Student: What surface does this 74-residue minibinder cover on its target, the molluscan sorting nexin-24-like protein?

The target sequence is MIRVSIPSFRKVEGENDRSYTVFYVQVWMSGRYNSVERRYTEFEDLHKQLKKLIATPEFPPKKMLKWNHKVLEQRRQRLQLYIQTVCQTTSSNGYIPPALFNFLELEPYEPGFEDQCVEMSRDP

The starting binder is MKKYYAQFLYNFYLQKDPERKKLLARFYLRARKRFSKEKAYEIMGKLAYKFAAAGFKLSPEEHEKIFEELLKEQ

A model of the two together, with the target as the first chain:
């Protein structure tokens, strides 16, 4: 099972006096931990790819009237629900789409995989 | 295909149906008879994509057919 959360966000100063918000994404699978920082537009791109292959929940709206801390906290909560739902779907399907895999920056670790395959292929 | 091998491993361990998991293991070993580990993972990744594109509804016979076609394309 893939477990994921978005516990926080922060402002990042970009080029030309632009700033943007990144969301801190934590992912956990099989005792392994990873984290990435992702912008809303990266979640939006992920959604566009995922809806081609799997059932996805409603994606949070892009437009906001005000960009204060409370609005960003609502976005954090909605993005967290979105990514948690998507990860649960992948666990249920037994398939992680390439876009989600890359978005979470997952890395392999499973020593003995080929031995496991051989053992599973044997008749009792 | 920097991540095909990692993606297949994750798909394999996400699979909860023991019969489908066994089928995936057998497909992988068949690919390994002809190809390197890296190529076998790539083949299995392509197979998983076709399974998803079919709405996760392939019979074992349809799965086998697609796998054989992927082997021939290599």
């Amino acid at each position: 099972m893939i477990r994921v959360s978005i516990p926080s966000f922060r402002k990042v100063e970009g080029e030309n006096d632009r700033s943007y918000t990144v969301f801190y994404v934590q992912v956990w699978m099989s005792g392994r931990y990873n984290s990435v920082e992702r912008r809303y537009t990266e979640f939006e791109d992920l959604h566009k790819q995922l809806k081609k292959l799997i059932a996805t929940p409603e994606f949070p709206p892009k437009k906001m009237l005000k960009w204060n801390h409370k609005v960003l906290e609502q976005r954090r909560q909605r993005l967290q629900l979105y990514i948690q739902t998507v990860c649960q779907t992948t666990s249920s399907n037994g398939y992680i789409p390439p876009a989600l895999f890359n978005f979470l920056e997952l890395e392999p670790y499973e020593p003995g995989f080929e031995d496991q395959c051989v053992e599973m292929s044997r008749d009792p | 295909m920097k991540k095909y091998y990692a993606q297949f491993l994750y798909n394999f361990y996400l699979q909860k149906d023991p019969e489908r998991k066994k089928l995936l293991a057998r497909f992988y070993l068949r690919a390994r008879k002809r190809f390197s580990k890296e190529k076998a993972y790539e083949i299995m990744g392509k197979l998983a994509y076709k399974f998803a594109a079919a709405g996760f509804k392939l019979s074992p016979e349809e799965h086998e057919k697609i796998f054989e076609e992927l082997l021939k394309e290599q």

Tutor: A largely hydrophobic one. Binder helix 1 lies across target Met29, Phe101, Pro108 and Phe113. Helix 2 follows the target from Glu114 to Asp123, and helix 3 meets target Leu53 and Tyr95. All structures here are modelled, and every effect on binding is predicted from them rather than measured.

Student: In the binder, what comes of changing alanine 6 to methionine, phenylalanine 12 to glutamine and tyrosine 41 to isoleucine?

Tutor: The set is predicted to be strongly deleterious, so the starting design remains our baseline. There, Ala6 rests against target Phe101 and Pro108, Phe12 against Phe113 and Met120, and Tyr41 grazes Phe113. The variant cannot be placed reliably, but glutamine may suit that greasy patch poorly.

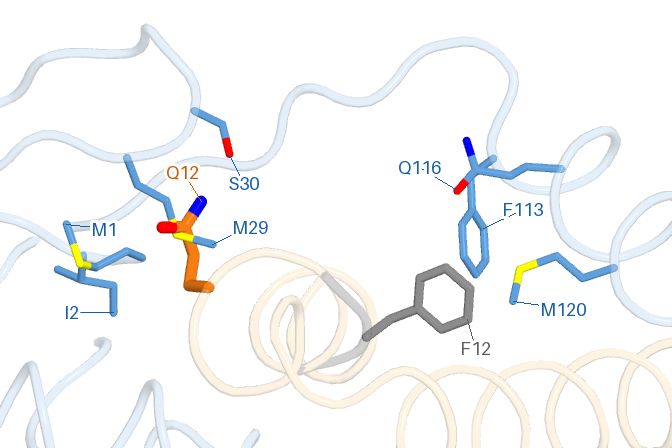
Phenylalanine 12 (gray) to glutamine (orange), overlaid on the baseline pose near target Phe113 and Met120 (blue). Dashes in these pictures mark polar contacts in a single prediction; the text counts only contacts that most of the models share.

Student: And glutamine 7 to lysine, leucine 9 to valine and arginine 26 to histidine?

Tutor: That is a poorer predicted binder. In the baseline, Gln7 hydrogen-bonds to the target's Ile96 backbone, Leu9 meets target Phe113, and Arg26 forms a salt bridge with target Asp123. Without a dependable new pose, which contacts survive is unknown.

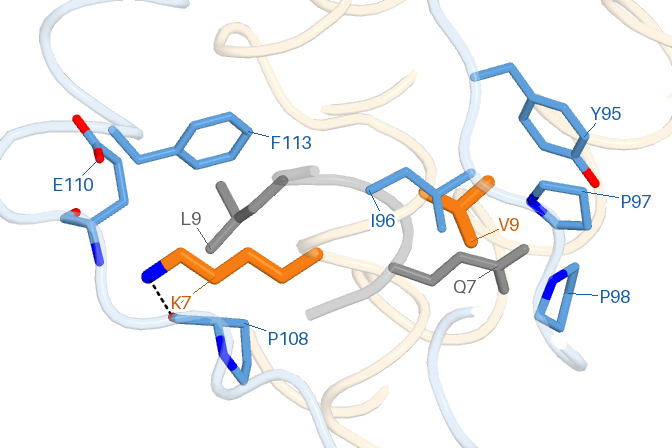
Glutamine 7 to lysine and leucine 9 to valine, near target Ile96 and Phe113.

Student: What about tyrosine 13 to serine, lysine 22 to glutamate and tyrosine 41 to tryptophan?

Tutor: It is inferior by the score. Tyr13 lies against target Glu110 and Phe113 and hydrogen-bonds to Gln116, while the other two only skim the target. The new placement is uncertain, leaving the cause open.

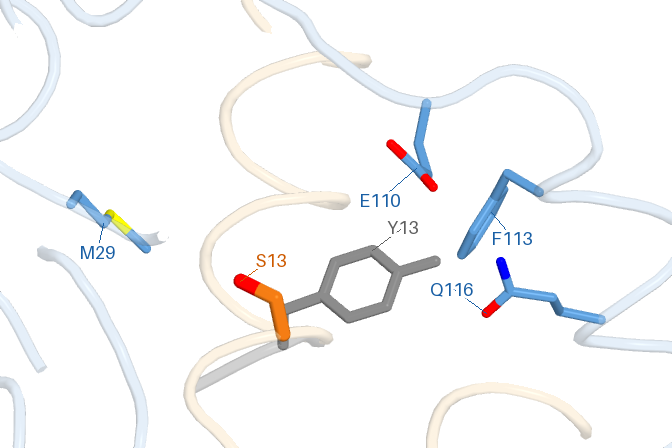
Tyrosine 13 to serine, beside target Glu110, Phe113 and Gln116.

Student: Alanine 6 to serine, leucine 9 to glutamine and alanine 48 to arginine?

Tutor: This round is far inferior by the score. The original side chains touch the rings of target Phe101, Phe113 and Tyr95, respectively. No trustworthy pose emerges, perhaps because burying polar groups there costs them their contact with water.

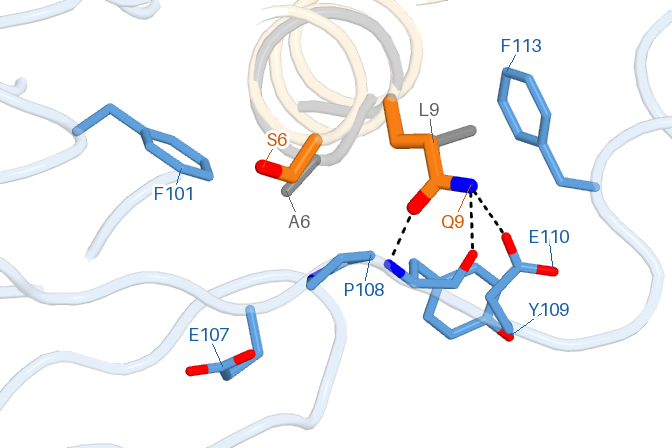
Leucine 9 to glutamine and alanine 6 to serine, near target Phe101, Pro108 and Phe113.

Student: How about phenylalanine 12 to serine, glutamine 15 to leucine and leucine 29 to phenylalanine?

Tutor: They are predicted to be deleterious. Baseline Leu29 sits against target Cys117 and Val118, and Gln15 brushes target Gly94. The new contacts are unresolved, though serine probably cannot cover target Phe113 and Met120 as the ring does.

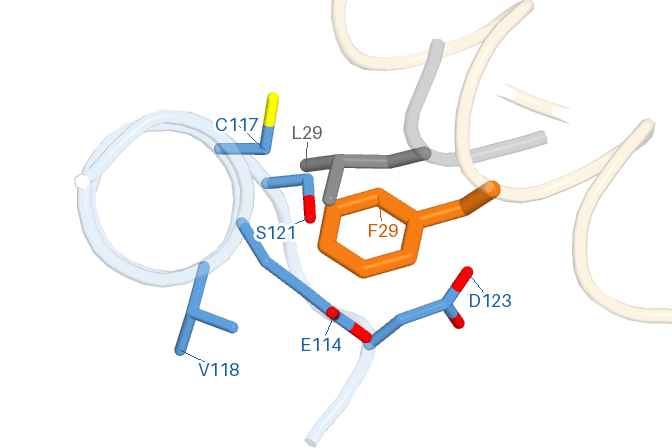
Leucine 29 to phenylalanine, beside target Cys117 and Val118.

Student: Asparagine 11 to glycine, phenylalanine 12 to asparagine and alanine 52 to valine?

Tutor: The result is a poorer predicted binder, with no reliable placement. Asn11 and Ala52 normally touch target Tyr95, and Asn11 hydrogen-bonds to the target's Ile96 backbone. Glycine may loosen the helix, and position 12 again turns polar.

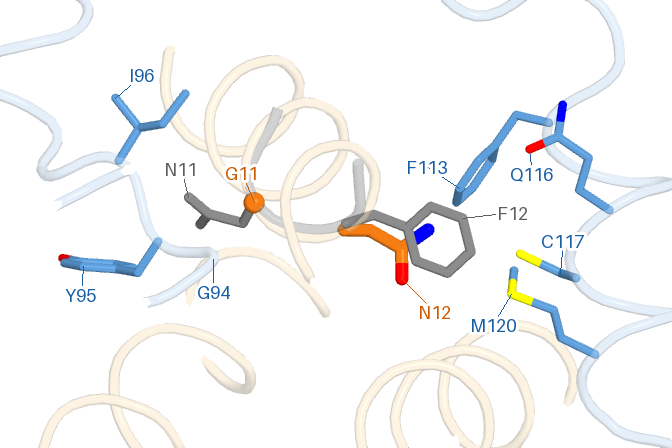
Phenylalanine 12 to asparagine and asparagine 11 to glycine, near target Tyr95, Ile96 and Phe113.

Student: What of asparagine 11 to aspartate, glutamine 15 to glutamate and arginine 26 to tyrosine?

Tutor: Together they are predicted to be strongly deleterious. The pose is uncertain, but aspartate lacks asparagine's hydrogen-bond donor, which may cost the link to target Ile96. Tyrosine also cannot form a salt bridge with target Asp123, though no single replacement can be blamed.

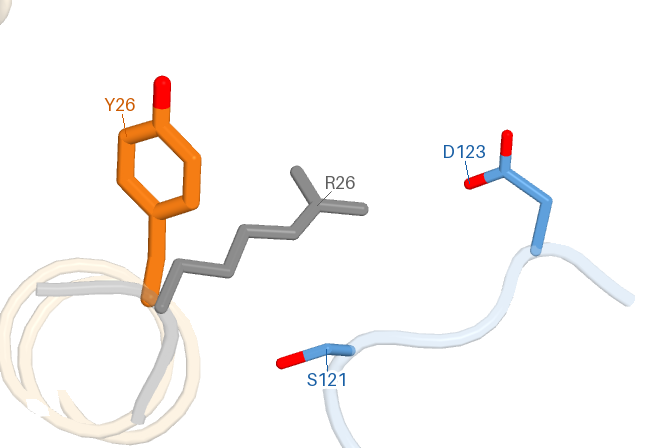
Arginine 26 to tyrosine, overlaid on the baseline pose near target Ser121 and Asp123.

Student: Leucine 9 to isoleucine, tyrosine 10 to tryptophan and leucine 14 to glutamate?

Tutor: That gives a much poorer predicted binder, lacking a credible pose. Tyr10 nestles among target Met29, Phe101 and Leu106, where tryptophan may be too bulky. Leu14 meets target Ile2 and Met29, probably poor neighbours for a charge.

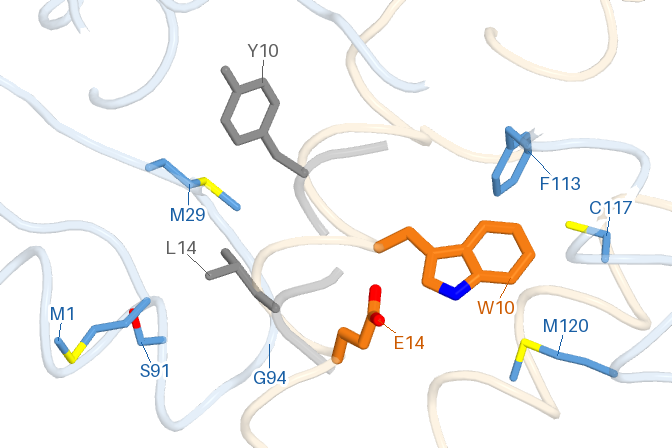
Tyrosine 10 to tryptophan and leucine 14 to glutamate, overlaid on the baseline pose with target Met29, Ser91 and Gly94.

Student: And tyrosine 13 to isoleucine, leucine 29 to arginine and tyrosine 49 to aspartate?

Tutor: This is predicted to be about neutral, so the baseline stays. Position 13 loses its hydrogen bond to target Gln116. Position 29 moves from target Cys117 and Val118 to Ser121, near the like charge of Arg122. Position 49 trades target Leu53 for a hydrogen bond to Tyr95. Gains and losses may cancel.

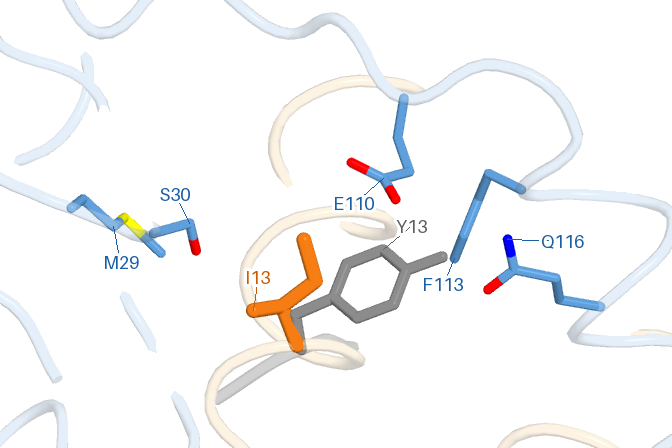
Tyrosine 13 to isoleucine, near target Met29, Ser30 and Gln116.

Student: Tyrosine 10 to phenylalanine, tyrosine 13 to asparagine and alanine 52 to isoleucine?

Tutor: This is a far better predicted binder and becomes the baseline. Phe10 gives up a hydrogen bond to the target's Glu107 backbone, but keeps its hydrophobic neighbours and adds target Ile2, Ile96 and Pro108. Shedding the hydroxyl may let the ring settle among them. Ile52 reaches target Pro97 as well as Tyr95, while Asn13 makes only glancing contact. Credit belongs to the set.

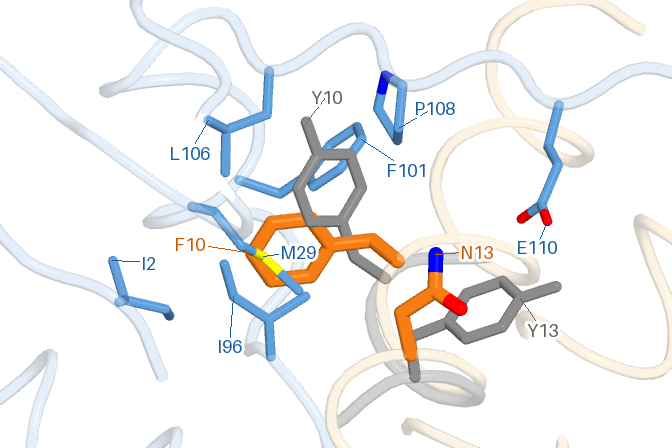
Tyrosine 10 to phenylalanine and tyrosine 13 to asparagine, with target Met29, Ile96, Phe101 and Glu110.

Student: From there, arginine 26 to alanine, lysine 37 to arginine and tyrosine 49 to tryptophan?

Tutor: By the score, that is far inferior. Baseline Arg26 and Lys37 pair with target Asp123 and Glu114, and Tyr49 lies against target Leu53 and Pro98. Tryptophan might crowd that site, but there is no firm pose to check.

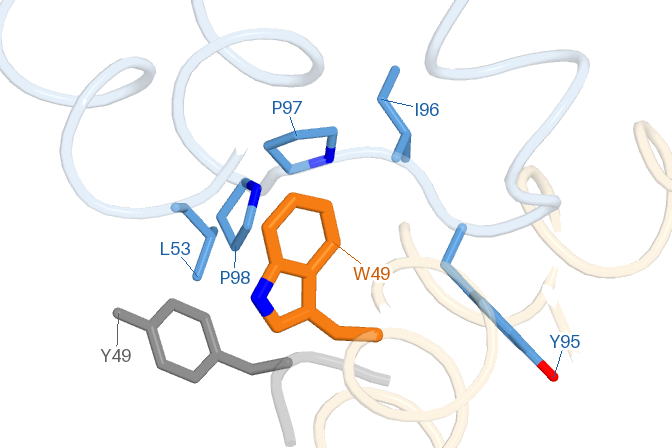
Tyrosine 49 to tryptophan, overlaid on the baseline pose near target Leu53 and Pro98.

Student: Tyrosine 5 to phenylalanine, phenylalanine 8 to alanine and phenylalanine 51 to tyrosine?

Tutor: The round is predicted to be strongly deleterious. All three positions lose their steady target contacts: 5 with Tyr109, Phe113 and the Glu110 backbone, 8 with Phe113, and 51 with Tyr95. Lost aromatic packing is a plausible cause.

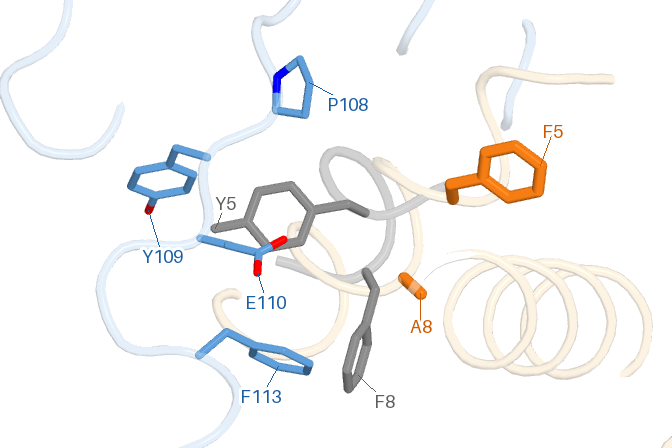
Tyrosine 5 to phenylalanine and phenylalanine 8 to alanine, near target Tyr109 and Phe113.

Student: What about lysine 2 to arginine, lysine 3 to glutamate and leucine 29 to tyrosine?

Tutor: They make a much poorer predicted binder. Positions 2 and 3 have little or no contact either way, and Tyr29 keeps target Val118 while adding Ser121. These contacts do not explain the drop, although binder Tyr5 also loses target Tyr109 and Phe113.

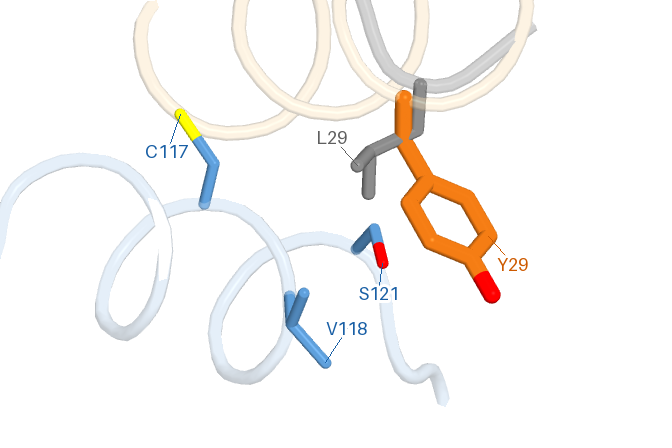
Leucine 29 to tyrosine, beside target Val118 and Ser121.

Student: Alanine 6 to leucine, phenylalanine 10 to valine and arginine 26 to leucine?

Tutor: The combination is superior by the score and is carried forward as the baseline. Leu6 adds target Glu107 to Phe101 and Pro108, and Val10 keeps every packing partner except target Ile2. Growing one side chain while shrinking another a helical turn away may improve the fit. Leu26 still touches target Ser121 but loses the hydrogen bond there and the Asp123 salt bridge, while binder Lys22 gains a hydrogen bond to that aspartate's backbone.

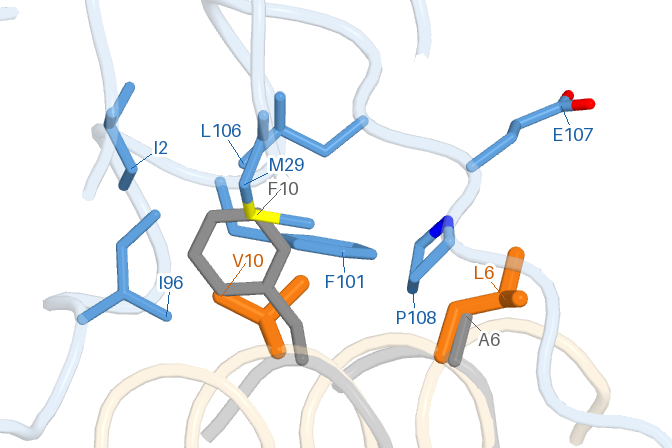
Phenylalanine 10 to valine and alanine 6 to leucine, with target Phe101, Leu106, Glu107 and Pro108.

Student: Then lysine 3 to arginine, leucine 9 to phenylalanine and leucine 29 to alanine?

Tutor: These are predicted to be strongly deleterious, and the placement is unreliable. Leu9 fits against target Pro108, Glu110 and Phe113, where a ring may be awkward. Alanine may fall short of target Cys117 and Val118.

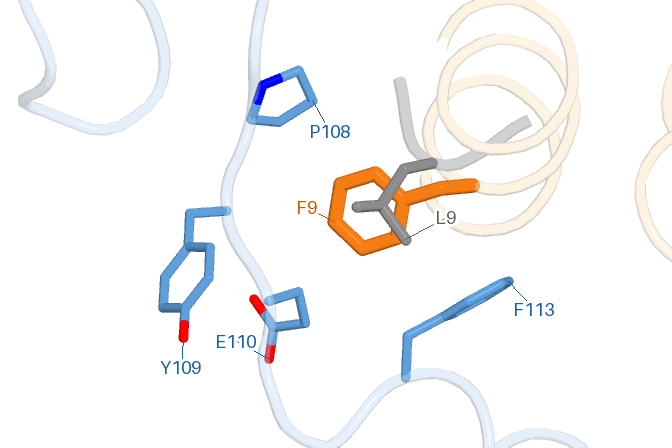
Leucine 9 to phenylalanine, near target Pro108, Glu110 and Phe113.

Student: Leucine 6 to glutamate, glutamine 7 to leucine and phenylalanine 51 to tryptophan?

Tutor: That variant is far inferior by the score. Leu7 adds target Pro98, but Trp51 loses target Tyr95. Glu6 puts a charge against the target's nonpolar Phe101 and Pro108, which is probably costly.

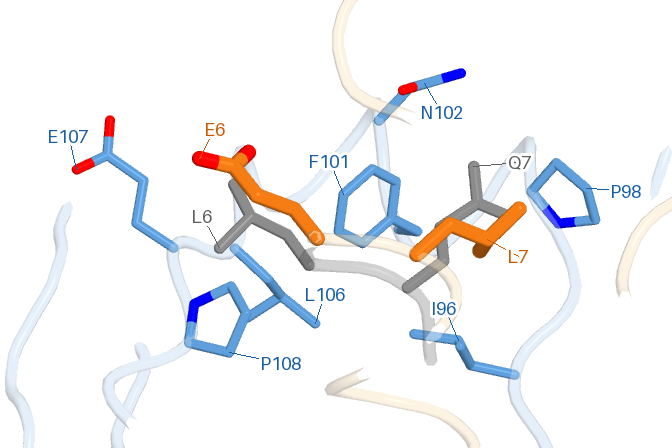
Leucine 6 to glutamate and glutamine 7 to leucine, near target Pro98, Phe101 and Pro108.

Student: How about glutamine 15 to glutamate, lysine 16 to methionine and tyrosine 49 to phenylalanine?

Tutor: A much poorer predicted binder results. Baseline Gln15 hydrogen-bonds to the target's Gly94 backbone, Lys16 grazes target Ser91, and Tyr49 meets target Leu53 and Pro98. Glutamate may break that bond, but the pose is too uncertain to tell.

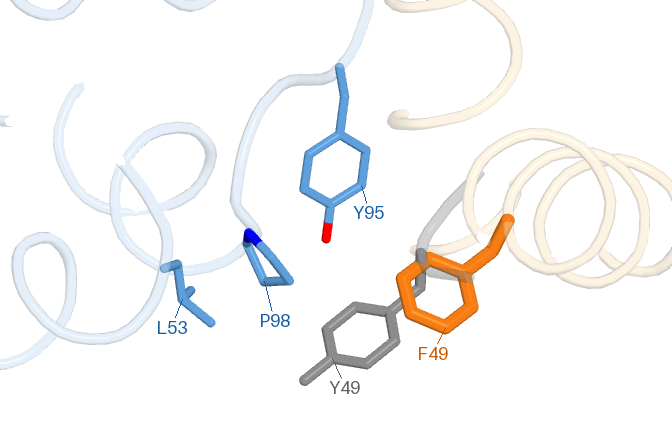
Tyrosine 49 to phenylalanine, near target Leu53, Tyr95 and Pro98.

Student: And lysine 3 to methionine, leucine 14 to glutamate and alanine 48 to isoleucine?

Tutor: They are predicted to be strongly deleterious, and the binder shifts. Position 14 leaves target Ile2, Ser91 and Gly94 to hydrogen-bond with the target's Met1 backbone, again suggesting that leucine's site resists charge. Binder Met3 gains packing against target Pro98 and Phe101, but Ile48 loses target Tyr95.

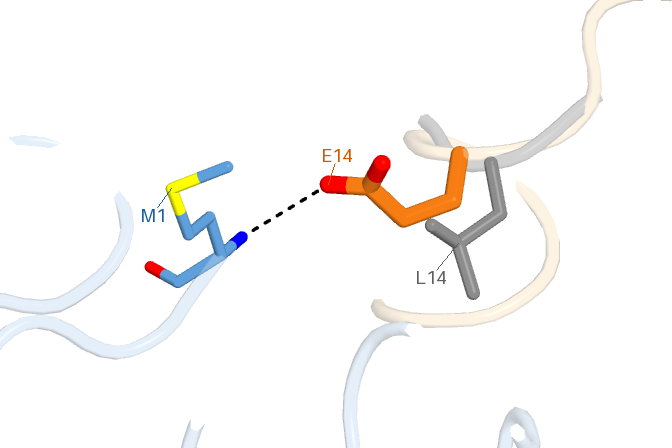
Leucine 14 to glutamate near target Met1, with the old binder overlaid on the new pose.

Student: Which design is best overall?

Tutor: The one combining alanine 6 to leucine, tyrosine 10 to valine, tyrosine 13 to asparagine, arginine 26 to leucine and alanine 52 to isoleucine. It is a far better predicted binder than the start, with a confidently modelled interface.

Its sequence is MKKYYLQFLVNFNLQKDPERKKLLALFYLRARKRFSKEKAYEIMGKLAYKFIAAGFKLSPEEHEKIFEELLKEQ

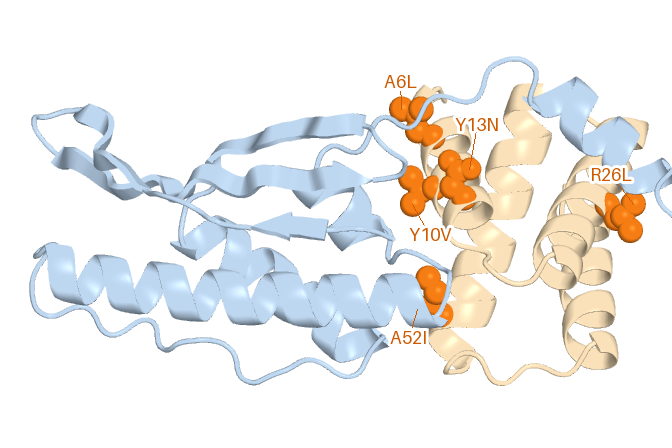
The final complex, with the target pale blue, the binder pale orange and the changed side chains as orange spheres.

Student: So what does this target want from a binder?

Tutor: The predictions favor a hydrophobic face on helix 1: Leu6 and Val10 over target Phe101 and Pro108; Phe8, Leu9 and Phe12 around target Phe113; and Leu14 beside target Ile2. They favor amides at binder positions 11 and 15 for hydrogen bonds to the target backbone. Binder Ala48, Phe51 and Ile52 surround target Tyr95, binder Leu29 covers target Cys117 and Val118, and binder Tyr28 and Arg32 engage target Glu114. The binder's original Tyr13 and Arg26 appear dispensable.

The predictions argue against polar side chains at binder positions 6, 9 and 12, glutamate at 14 or 15, and larger rings at 10 or 51. Since the replacements always come in groups, each preference remains an inference.